# A nanobody against a DUF2789 domain-containing protein

The target is a DUF2789 domain-containing protein, and the sequence here may represent just one domain of it. The site combines its N-terminal stretch, helical surfaces around F8, E21–R25 and A62–I73, and a loop at D60.

Target sequence: MEQPVHPFSELFAQLGLPSDEASIRRFIAEHSPLPGDVRLEEAPFWTPAQAQLLREERIDDADWIVTIDQLNIALHTEAEDTGVSAG

Starting nanobody (VHH): QVQLQESGGGLVQAGGSLRLSCAASGSTSSIAWIGWYRQAPGKEREQVAGIVNGRRTHYADSVKGRFTISRDNDTVYLQMNSLKPEDTAVYYCAAITVDIKVLFESYRYWGQGTQVTVSS

Here is the predicted structure of the unmutated complex.
């Protein structure tokens, strides 16, 4: 069994955001839930560079596809339902 | 845990077609991505095609228009048309599992591989 190359900490670091677990959980709790009709890359809190990374970079890499999709799901889910609110 | 069983590989002449199958079993509801990689002799393993969350498909540029990935329940198919000698490789089914509530852990599972040989 093999873990993907690109965990959440790597994604957040590439976005230029604090990438420790507590910071990631706080980010998701603060911005969740996005309205269902708002695509991940369209959320208003991204810089243009962040939005670009989420939209196009790594689109053909399954490890990044899964990690970005996990973030999308977490941000569209009530904080108590994502496991990031399990405090 | 997910187990993957590939089938459908073989020898085919250039221009021909093959359909690979991958039967997934176990905790299949946790699959966030399932698809195919391939590895030719002397090359790195590369992604070929995949299905994200059972809905959105994606393909490597080298196979777009020739390969089609599809899913029927827990079986994933790769239809390979207009095959070229460059498509010769071992094809691996792979799945990436996640739990929506466990944001920092995901796992990739591999099948055993099936040989595809395209003769010129």
């Amino acid at each position: 069994m093999e873990q993907p190359v690109h965990p959440f900490s790597e994604l957040f670091a590439q976005l230029g955001l604090p990438s420790d677990e507590a910071s990631i959980r706080r980010f998701i709790a603060e911005h969740s839930p996005l309205p269902g009709d708002v695509r991940l890359e369209e959320a208003p809190f991204w810089t243009p560079a962040q939005a670009q990374l989420l939209r196009e970079e790594r689109i053909d890499d399954a490890d990044w596809i899964v990690t970005i999709d996990q973030l999308n799901i977490a941000l569209h889910t009530e904080a108590e339902d994502t496991g990031v609110s399990a405090g | 845990q997910v187990q993957l069983q590939e089938s459908g590989g073989g020898l085919v002449q250039a221009g021909g077609s093959l359909r690979l199958s991958c039967a997934a079993s176990g905790s299949t509801s946790s699959i966030a991505w399932i698809g195919w990689y391939r590895q030719a002799p002397g090359k790195e393993r590369e992604q070929v095609a995949g299905i994200v969350n059972g809905r959105r498909t994606h393909y490597a540029d080298s196979v777009k228009g020739r390969f089609t990935i599809s899913r029927d329940n827990d079986t994933v198919y790769l239809q390979m048309n207009s095959l070229k000698p460059e498509d010769t490789a071992v094809y691996y089914c792979a799945a990436i599992t996640v739990d929506i509530k466990v944001l920092f852990e995901s796992y990739r599972y591999w099948g055993q591989g099936t040989q595809v040989t395209v003769s010129s």

Residues are numbered sequentially along each chain, not by an antibody scheme. All structures are computed, so read every effect on binding as a prediction. Each design changes the template, meaning the best nanobody so far.

## 1. V102A and F104W

This CDR3 pair is predicted to stabilize binding. Binder V102 only grazes target T82, and alanine has no lasting contact. W104 keeps target F8 but trades E21, I24 and R25 for I28, Q70 and A74. The pose shifts, and binder S106 gains a backbone hydrogen bond with target V5. The broader indole may bridge the helices better, though the two changes are not separated. Both enter the template.

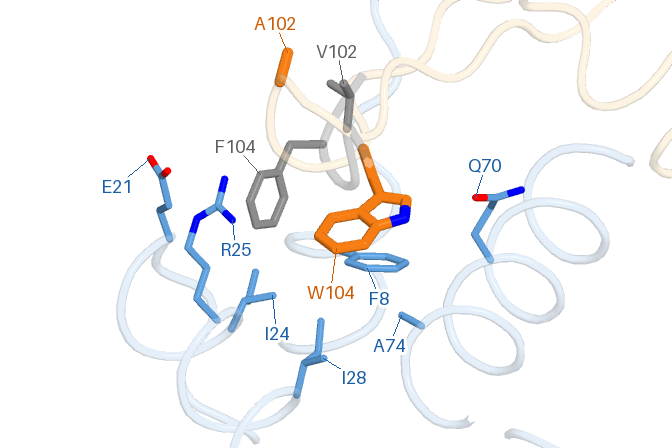
F104W and V102A near target F8, I28, Q70 and A74, with old side chains gray, new ones orange and target residues blue. Dashes in these pictures mark polar contacts in a single prediction; only those that persist from model to model count as bonds in the text.

## 2. L103F

Against the template, L103F ranks higher for predicted binding. Both side chains lie against target E21, I24 and R25, so the contacts alone say little about why. The ring probably covers I24 and the aliphatic stems of its charged neighbors more fully. F103 is carried forward.

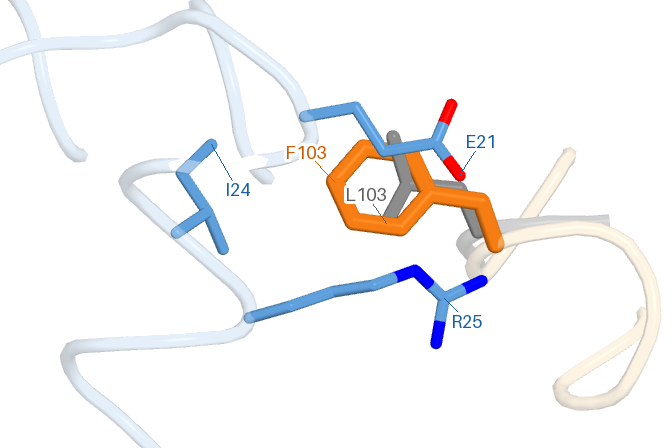
L103F beside target E21, I24 and R25.

## 3. N53S, V98I and Y107I

Bearing these changes, the nanobody is predicted to bind much more strongly. In CDR2, S53 preserves the asparagine's hydrogen bond to target D69. In CDR3, I98 reaches target V66 as well as Q70, plausibly extending the hydrophobic fit, while I107 keeps P4 and exchanges E2 and Q3 for M1. Binder Q47 and A102 gain hydrogen bonds to the target's I59 backbone and H6, respectively. The credit cannot be divided here, and all three join the template.

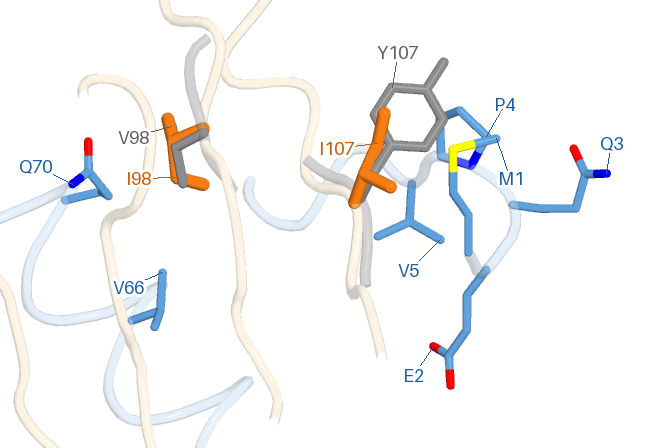
Y107I and V98I with target M1–V5, V66 and Q70.

## 4. R56Y and Y109I

When this pair is modeled, the complex is greatly destabilized. Binder R56, in CDR2, forms a salt bridge with target D69; the uncharged tyrosine rests on I65 instead. At CDR3 position 109, isoleucine meets target E2 in place of M1. Binder Q47 and H58 also lose their hydrogen bonds to the target's I59 backbone. Either change could be responsible, and neither is kept.

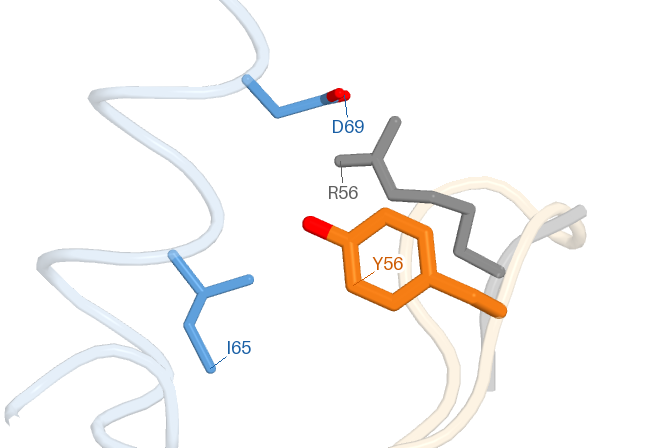
R56Y beside target I65 and D69.

## 5. V52H, F103Y and S106L

Under these changes, predicted binding is far worse. Binder H52 still meets target I65 and D69, and L106 keeps the backbone bond to V5 while adding side-chain contacts with V5 and D63. Y103 loses target F8 and bonds to H6 through its backbone, as binder A102 stops doing so. Added polarity or crowding may be the cost, but no culprit is isolated. The template stands.

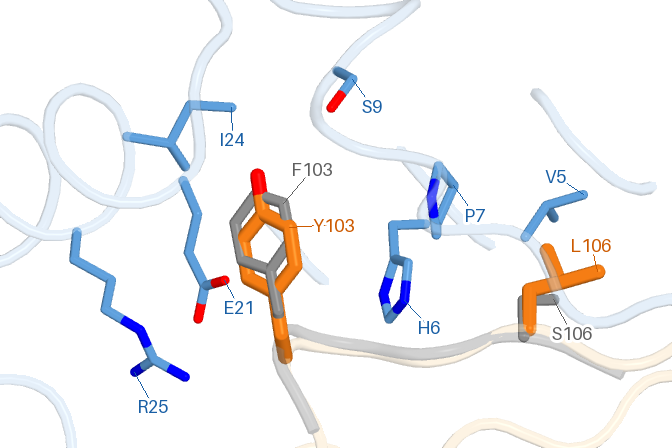
F103Y and S106L near target V5, H6, P7, E21 and I24.

## 6. Y109F

This change is predicted to be roughly neutral for binding. Phenylalanine lies against target M1 just as tyrosine does, suggesting that the hydroxyl contributes little. The template keeps Y109.

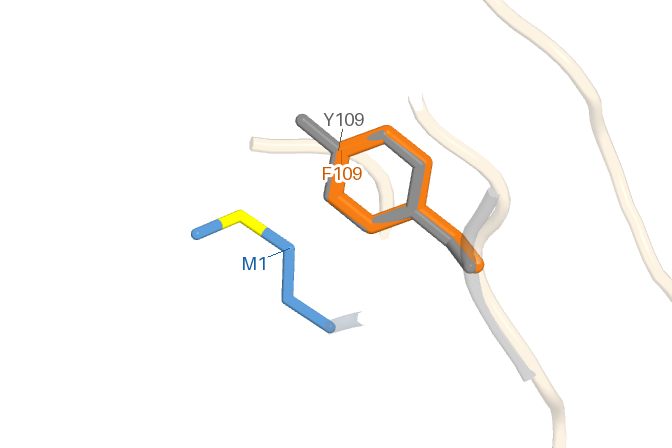
Y109F beside target M1.

## 7. A102G and Y109I

Compared with the template, this design ranks far lower for predicted binding. Binder G102 loses the backbone hydrogen bond to target H6, perhaps because glycine loosens the loop. I109 leaves M1 and only brushes E2, and the bonds to target I59 disappear. Both designs containing Y109I fare badly, which hints that M1 prefers a ring, although each has a second change. Neither change is retained.

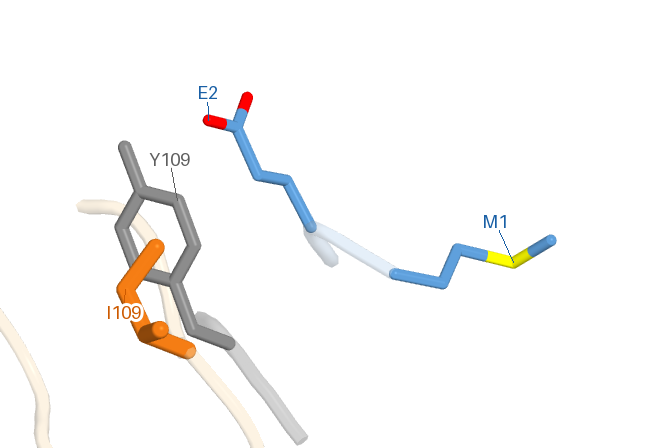
Y109I near target M1 and E2.

## 8. I107H

With I107H, the nanobody is expected to bind less strongly. Histidine keeps target P4 but loses M1, and binder A102 loses its bond to H6. An aliphatic side chain seems to suit this methionine–proline patch better than a polar ring, consistent with the earlier replacement of tyrosine here. I107 stays.

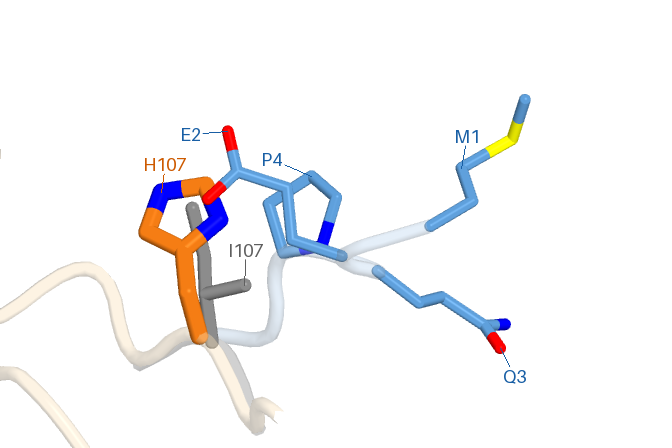
I107H alongside target M1–P4.

## 9. W33V, W104Y and S106F

Modeling these changes greatly destabilizes the complex. No reliable pose emerges, so only the old contacts can guide us. Binder W33, in CDR1, covers target A62 and V66, W104 spans F8, I28 and Q70, and S106 sits against P7. Shrinking both tryptophans while enlarging the serine could spoil the fit in several places. The template is unchanged.

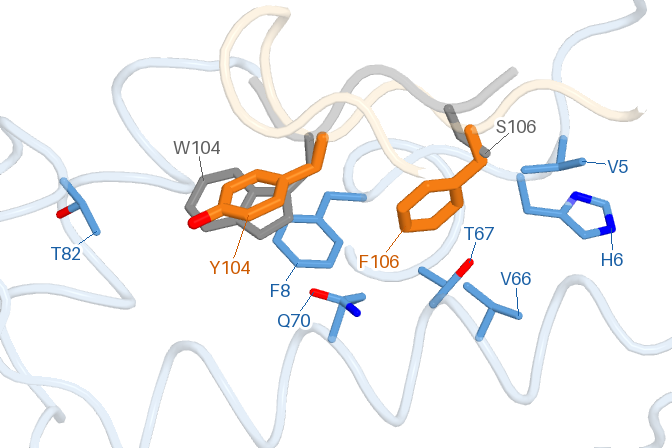
W104Y and S106F with target V5, H6, F8, V66 and Q70.

## 10. W104P, E105R and I107L

With this trio, predicted binding is much worse, and the nanobody's placement is uncertain. Proline removes the indole from target F8, I28 and Q70 and constrains the backbone. Arginine reverses the binder's charge beside target P4 and H6, and leucine alters the shape facing M1 and P4. I suspect the proline most, but that is inference. None is adopted.

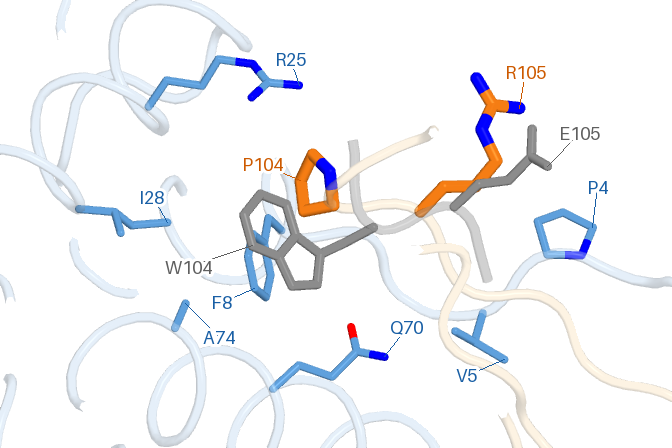
W104P and E105R near target P4, V5, F8, I28 and Q70.

## 11. F103L and W104F

This pair is predicted to be strongly destabilizing, and the model settles on no trustworthy arrangement. In the template, binder F103 and W104 flank target F8, the former also covering H6, E21 and I24, the latter I28 and Q70. Both changes restore smaller starting residues, so the remodeled loop appears to depend on that combined bulk. F103 and W104 remain.

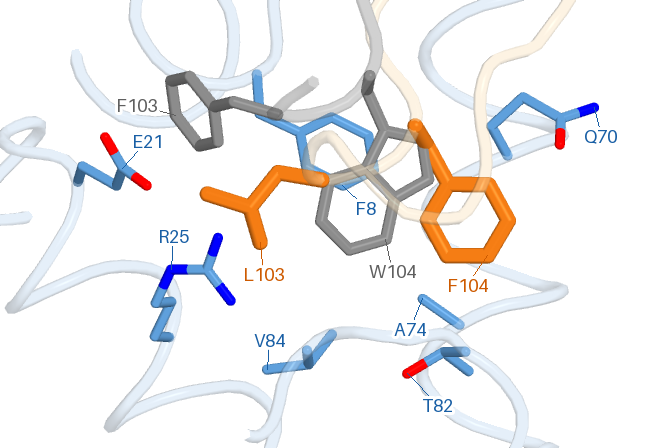
W104F and F103L near target F8, E21, R25 and Q70.

## 12. R56K, H58K and E105Y

This design ranks far below the template for predicted binding. Binder K56 keeps the positive charge but not the salt bridge to target D69, possibly lacking arginine's reach and geometry. K58 loses the histidine's bond to the target's I59 backbone and only skims I65. Y105 retains target P4 but loses H6. With losses at all three positions, none can be singled out, and none is kept.

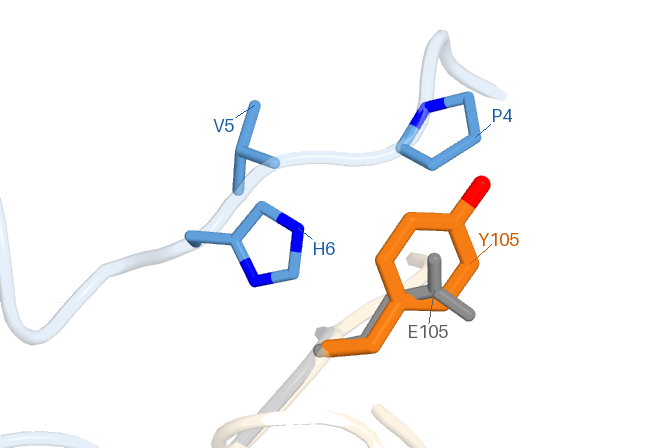
E105Y beside target P4, V5 and H6.

## 13. I100V

Bearing I100V, the nanobody has about the same predicted affinity. Binder I100 rests on target T82, whereas valine makes only glancing contact with R25, Q70 and T82. The extra carbon apparently matters little at this CDR3 position. The template retains I100.

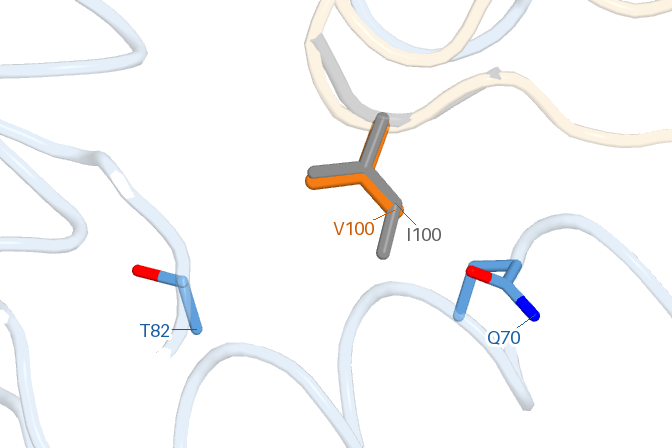
I100V near target Q70 and T82.

## 14. I96F, I98F and I100V

When these are modeled together, the complex is much less stable. Binder F96 keeps target V66 but trades A62 for D63, F98 adds P7 and F8 to its contacts, and V100 makes a backbone bond to R25. Meanwhile, binder Q47 and H58 lose their bonds to target I59. Since I100V alone is about neutral, suspicion falls on the rings, which may be too bulky for this helix face. The template stands.

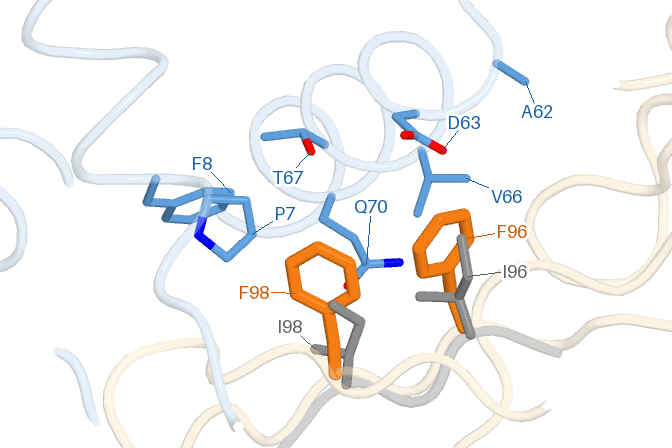
I98F and I96F with target P7, F8, A62, D63, V66 and Q70.

## 15. Y59W and R108E

Under this pair, binding is predicted to be far worse. Binder Y59, in CDR2, has only marginal contact with target I59, and tryptophan has no stable partner. Binder R108 forms salt bridges with target E2 and D63 and a backbone bond with E2. Glutamate loses these, bonding to the Q3 backbone instead, and the pose shifts. Putting an acid near two acids is the likelier cause, though it is not tested alone. Both changes are dropped.

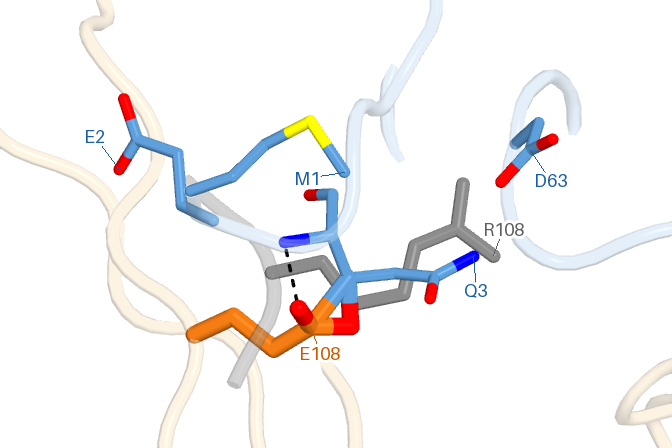
R108E near target E2, Q3 and D63.

## 16. I98V

This change is predicted to destabilize binding greatly. Valine keeps target Q70 but loses V66, and binder Q47 and H58 again lose their bonds to the target's I59 backbone. One carbon seems to help seat the wider interface, which suggests V98I contributed to the gain in design 3. I98 stays.

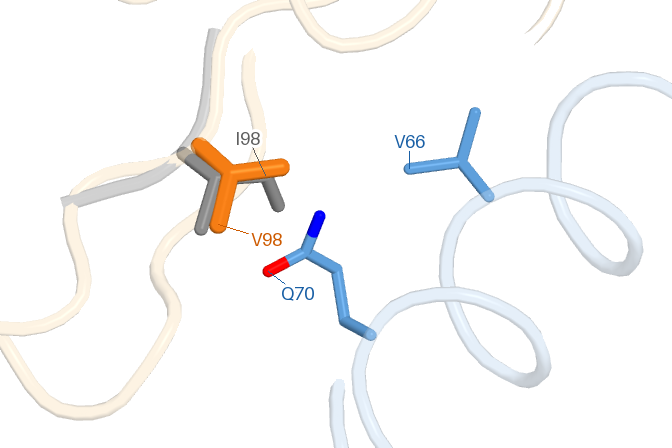
I98V beside target V66 and Q70.

## What the target wants

The best nanobody is design 3, carrying N53S, V98I, V102A, L103F, F104W and Y107I. Its predicted binding is far better than the start's, and its interface is modeled with confidence.

Final sequence: QVQLQESGGGLVQAGGSLRLSCAASGSTSSIAWIGWYRQAPGKEREQVAGIVSGRRTHYADSVKGRFTISRDNDTVYLQMNSLKPEDTAVYYCAAITIDIKAFWESIRYWGQGTQVTVSS

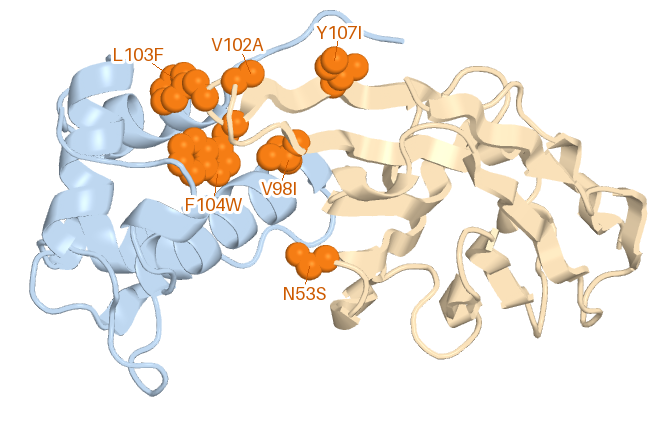
The final complex, with the target pale blue, the binder pale orange and side chains that differ from the start as orange spheres.

The predictions favor a largely hydrophobic CDR3 of closely matched size. Binder F103 and W104 supply aromatic bulk around target F8, I98 reaches V66 alongside W33 and I96, and I107 covers M1 and P4. Single changes support the choices at 98, 103 and 107; the rest is less certain. Position 109 accepts tyrosine or phenylalanine, and position 100 isoleucine or valine.

Around that core, the models favor binder arginines at 56 and 108, facing target D69 and E2/D63. They also favor preserving the hydrogen bonds from binder Q47 and H58 to target I59, from A102 to H6 and from S106 to V5.

The predictions argue against shortening I98, placing histidine at 107 or shrinking the 103–104 pair. More tentatively, they disfavor rings at 96 and 98, bulk at 106, glycine at 102, isoleucine at 109 and replacing either arginine.